User: The target is a YjgF-like protein from Geoglossaceae.

Target sequence: MSALAHVTPPGSAPPYKDLFSNATIVPSGAKLAFISSQWACDSEGNLIEGGKGDYKAQAKKTWENIMIILKGLGCGMKDVAFKKNCFVEFSDDIAKVCIEGALEAIGPEEAEYFFKSANSYGGYAHFHKPDVLFMVDIVVALPN

Starting nanobody, numbered sequentially like the target: EVQLVESGGGLVQAGGSLRLSCVASGIDIGLNPIAWYRQPPGNERDWVATIIRKELFYADSVKGRFTVSRDNAKNTLYLQMNSLEPEDTATYYCWDYDRAIWGQGTLVTVSS

Reply: All structures and binding effects here are model predictions, so experiments might show something different.

User: Would I to H at position 52 of the nanobody be a gain or a loss for binding?

Reply: A predicted gain. In CDR2, histidine keeps isoleucine's packing against target L19 and F115 and adds a hydrogen bond to L19's backbone, which may explain the benefit. This design becomes the parent, the base for further edits.

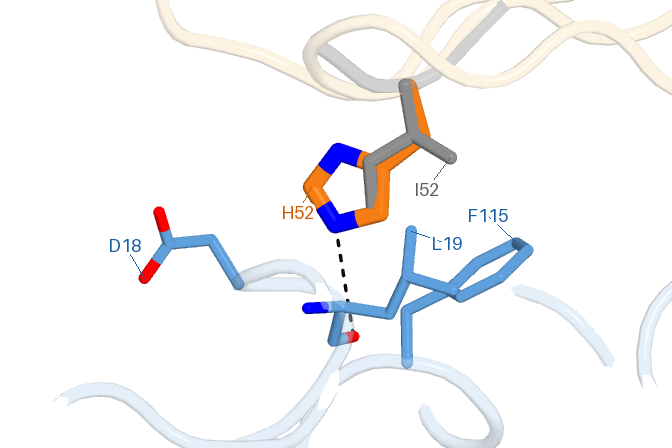
I to H at position 52 near target D18, L19 and F115, with the old side chain gray, the new orange and the target blue. Only one of the repeated predictions is pictured each time, with dashes for its possible hydrogen bonds; the text counts only contacts that most of the models share.

User: Should E to D at position 55 be considered a gain-of-binding edit?

Reply: No, it is predicted to lose binding. The salt bridge to target K17 survives, but the shorter side chain apparently cannot reach far enough to pack against K17 and L19.

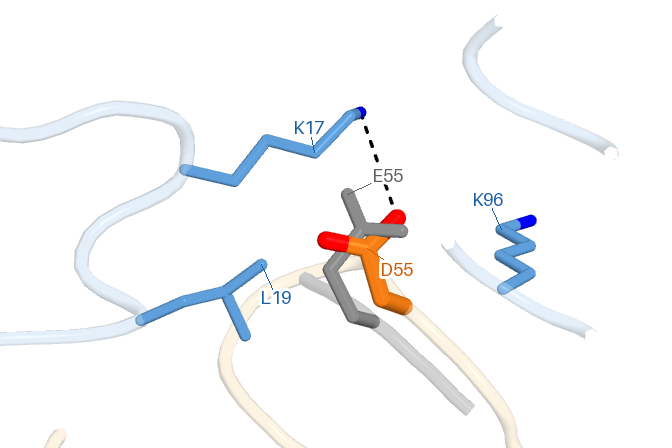
E to D at position 55, with target K17, L19 and K96.

User: True or false: H to I at position 52, R to G at 53 and L to T at 56 together change binding very little.

Reply: False; predicted binding deteriorates sharply. Isoleucine gives up the hydrogen bond to target L19, and glycine loses arginine's hold on target D18. These losses probably outweigh a new bond from the binder's backbone at 56 to target K96.

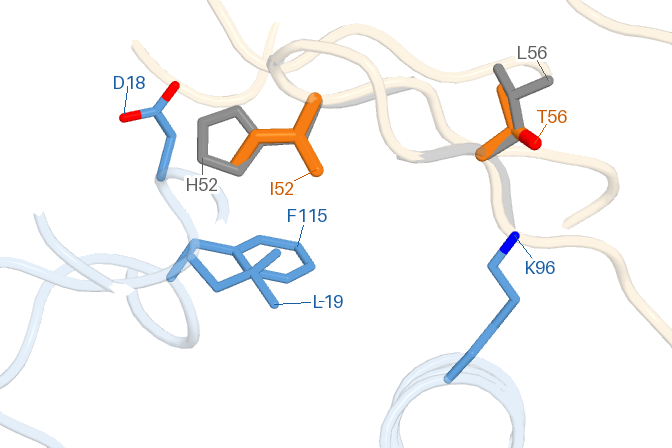
H to I at position 52 and L to T at 56, with target D18, L19, K96 and F115.

User: Are L to T at position 31 and R to N at 99 expected to increase affinity?

Reply: Yes, an increase is expected, and this design becomes the parent. Neither position, in CDR1 and CDR3 respectively, touches the target consistently before or after, so contacts don't explain the gain.

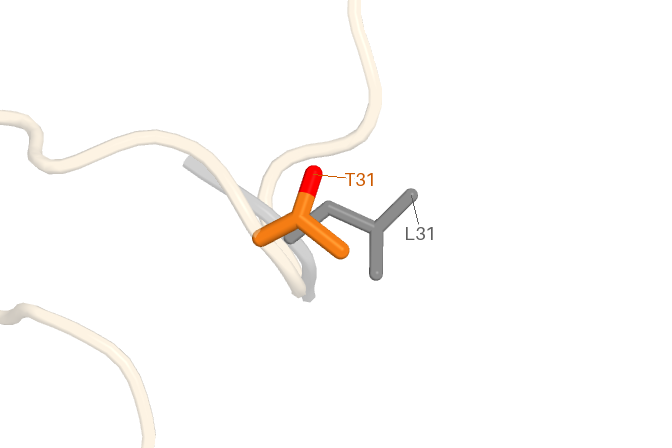
L to T at position 31, with no target residue close enough to draw.

User: Would W to I at position 95 be a gain or a loss?

Reply: Neither, by prediction, so the parent stays. Both residues only graze target P108, suggesting that the large CDR3 ring contributes little there.

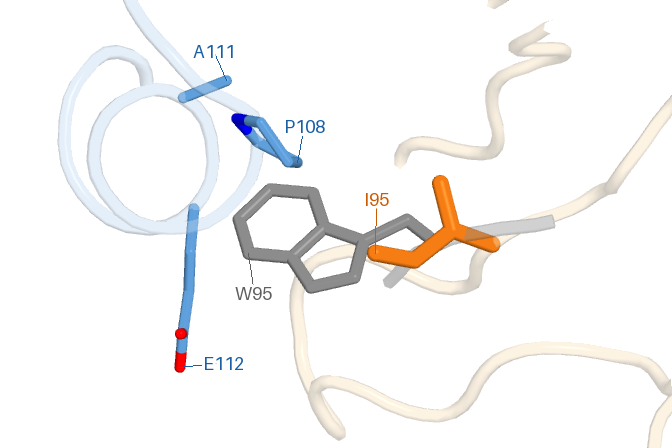
W to I at position 95, with target P108, A111 and E112.

User: Do H to I at position 52 and E to D at 55 make a gain-of-binding design?

Reply: No, modelled binding falls steeply. Histidine's hydrogen bond, which in this parent goes to target D18's backbone, disappears. Both positions also lose contact with target L19, plausibly loosening CDR2's grip on that loop.

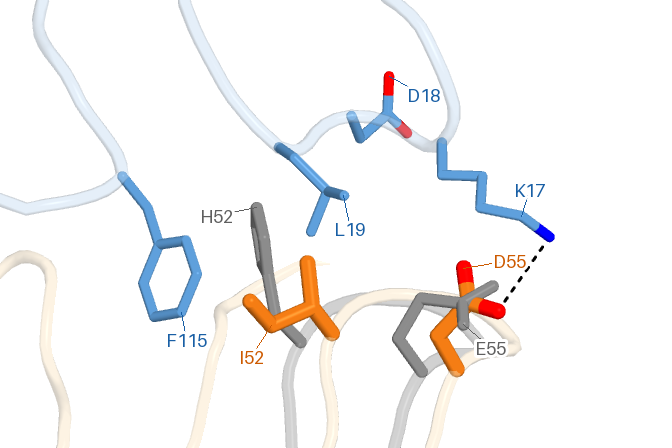
H to I at position 52 and E to D at 55, with target K17, D18, L19 and F115.

User: True or false: H to F at position 52, Y to K at 58 and A to W at 100 leave binding much like the parent's.

Reply: False; computed binding is far worse. Phenylalanine's ring cannot make histidine's hydrogen bond, while position 58 still binds through its backbone. Tryptophan reaches target E109 and E112, but binder Y97 loses contact with target Y113 and F115. No single edit can be blamed.

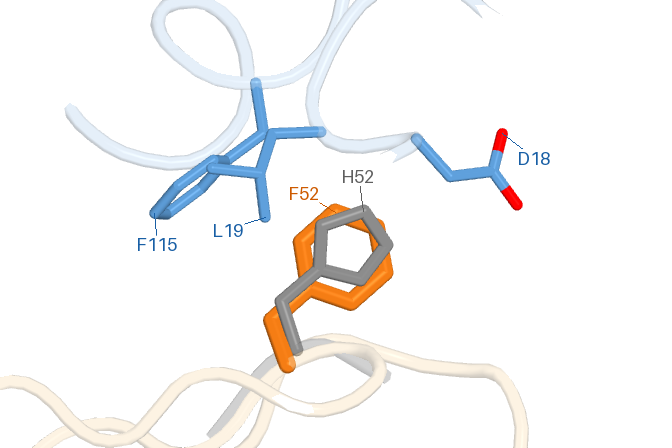
H to F at position 52, with target D18, L19 and F115.

User: Are R to S at position 53, F to Y at 57 and A to G at 59 expected to raise affinity?

Reply: No; a decrease is expected. Serine replaces the salt bridge to target D18 with a hydrogen bond, and the more polar tyrosine loses contact with target L19 and F115. Either could matter, while position 59 remains peripheral.

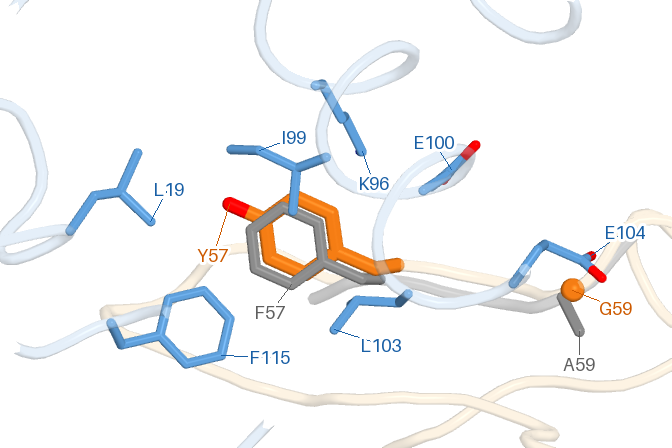
F to Y at position 57 and A to G at 59, with target L19, I99, E100, E104 and F115.

User: Would H to I at position 52 with L to T at 56 be a gain or a loss?

Reply: A predicted loss. Binder position 56 keeps its backbone bond to target K96, so the likelier cause is losing histidine's bond to target D18, along with some nearby packing against target F115.

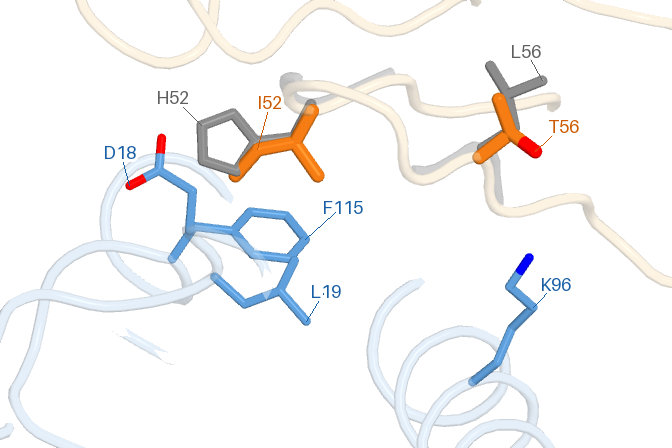
H to I at position 52 and L to T at 56, with target D18, L19, K96 and F115.

User: Should E to W at position 55, F to L at 57 and Y to L at 97 count as a gain-of-binding design?

Reply: No, a large loss is predicted. Tryptophan touches more surface but forfeits the salt bridge to target K17. Leucine at 57 no longer reaches target L19, I99, L103 or F115, and leucine at 97 loses target L103 and Y113. The aromatic rings probably cover this largely hydrophobic patch better.

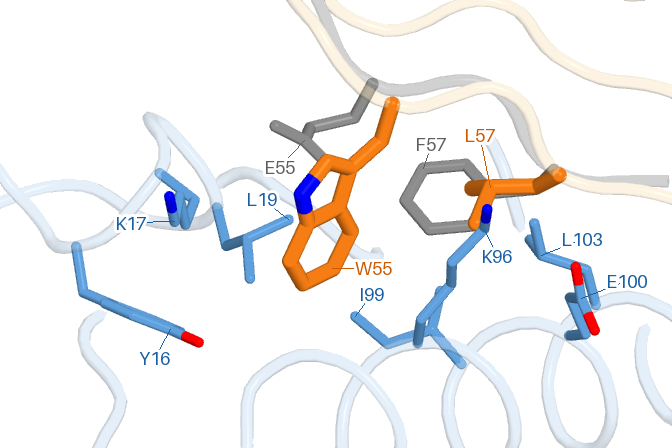
E to W at position 55 and F to L at 57, with target K17, L19, K96, I99 and L103.

User: True or false: P to E at position 33 and A to R at 100 hardly change binding.

Reply: False; modelled binding deteriorates. Arginine gains a salt bridge to target E112, but proline's packing against target F115 goes, as does binder Y97's backbone bond to target Y113. Glutamate may be a poor fit near the acidic target D18.

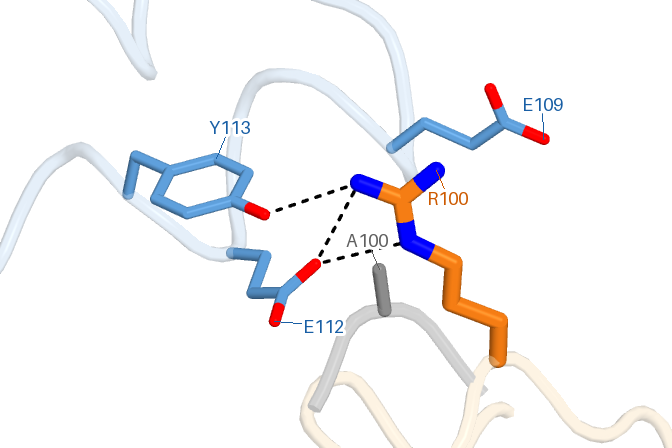
A to R at position 100, with target E109, E112 and Y113.

User: Is H to I at position 52 alone expected to increase affinity?

Reply: No; a decrease is expected. Isoleucine still touches target L19 and F115 but cannot bond to D18's backbone, and binder P33, T50 and F57 all lose contact with F115. Histidine may help seat its neighbours in this parent.

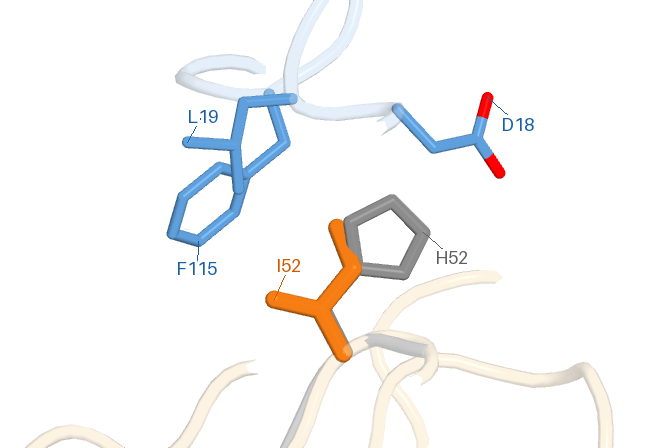
H to I at position 52, with target D18, L19 and F115.

User: Would L to F at position 56 and Y to F at 58 be a gain or a loss?

Reply: Neither is predicted, and the parent stays. These positions bond to target K96 and E100 through their backbones, which probably explains why the new side chains are tolerated.

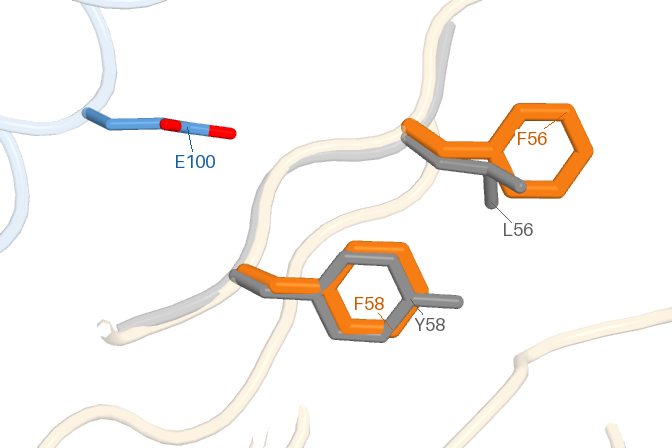
L to F at position 56 and Y to F at 58, with target E100.

User: Do G to E at position 30, P to K at 33 and H to I at 52 make a gain-of-binding design?

Reply: Yes, it gains predicted binding and becomes the parent. Lysine keeps proline's contact with target F115 and adds a salt bridge to target D18. Isoleucine packs against D18 instead of hydrogen bonding, and position 30 makes no lasting contact. The new charge pair may more than repay histidine's loss, though lysine's effect is not isolated.

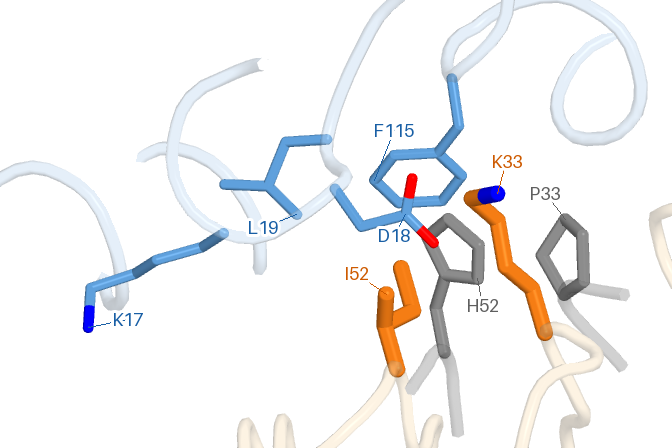
P to K at position 33 and H to I at 52, with target K17, D18, L19 and F115.

User: True or false: T to K at position 31, T to D at 50 and Y to K at 97 change binding very little.

Reply: False; predicted binding weakens. Position 97 loses contact with target F115, and aspartate puts a charge against the hydrophobic target L103, both plausible costs. Position 31 still only brushes target D18.

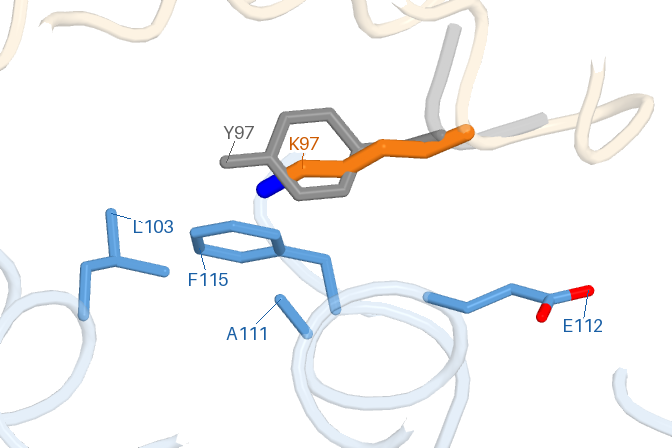
Y to K at position 97, with target L103, A111, E112 and F115.

User: Are K to M at position 33 and Y to H at 97 expected to increase affinity?

Reply: No; a large decrease is expected. Uncharged methionine still touches target F115 but loses the D18 salt bridge. Histidine trades tyrosine's packing against target A111 and F115 for bonds to the backbone of A111 and E112. Both edits may contribute.

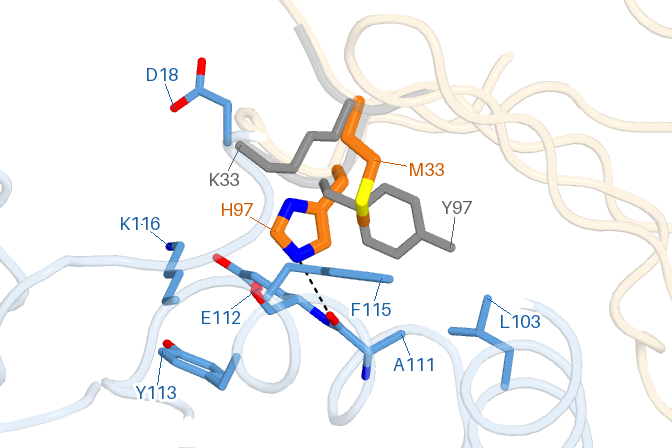
K to M at position 33 and Y to H at 97, with target D18, A111, E112 and F115.

User: Would R to Y at position 53, Y to R at 58 and Y to R at 97 be a gain or a loss?

Reply: A large predicted loss. The binder cannot be placed reliably, so its new contacts are unknown. Removing a salt bridge to target D18 and a ring against target F115 is a possible cause.

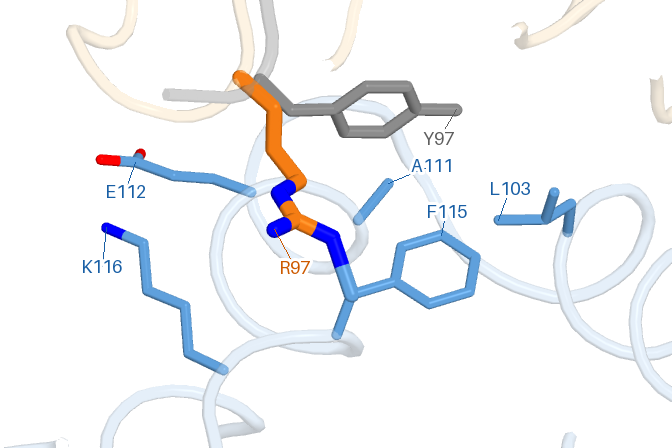
Y to R at position 97, with target L103, A111, E112, F115 and K116.

User: Which design is best overall?

Reply: The current parent, predicted to bind far better than the start, with a confidently modelled interface. It carries G to E at position 30, L to T at 31, P to K at 33 and R to N at 99, with position 52 back to isoleucine.

Final sequence: EVQLVESGGGLVQAGGSLRLSCVASGIDIETNKIAWYRQPPGNERDWVATIIRKELFYADSVKGRFTVSRDNAKNTLYLQMNSLEPEDTATYYCWDYDNAIWGQGTLVTVSS

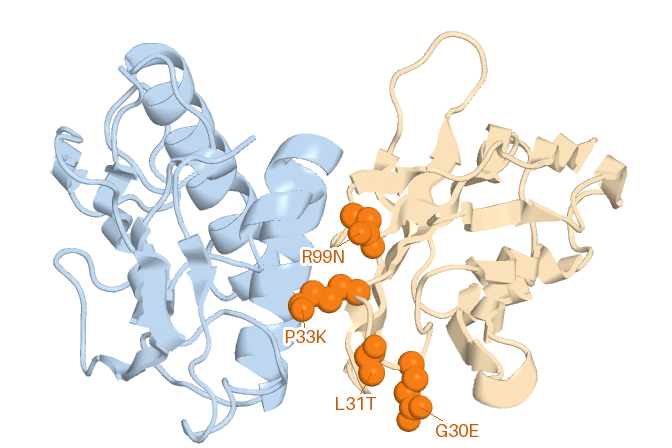
The final complex, with the target pale blue, the binder pale orange and side chains that differ from the start as orange spheres.

User: What does this target want from a binder?

Reply: The predictions favor complementary charges along one target loop: binder K33 and R53 against D18, and the longer glutamate over aspartate at 55 against K17. They favor aromatic binder F57 and Y97 over the hydrophobic surface of target L19, I99, A111 and F115. Histidine beats isoleucine at 52 when position 33 is proline, though the best design pairs isoleucine with K33. The unedited framework residues Y37, W47 and W102 rest against the target's helices.

The predictions tolerate the hydrophobic swaps tried at binder positions 56, 58 and 95. They disfavor designs that remove the loop salt bridges or replace F57 or Y97, although that evidence comes from combined edits.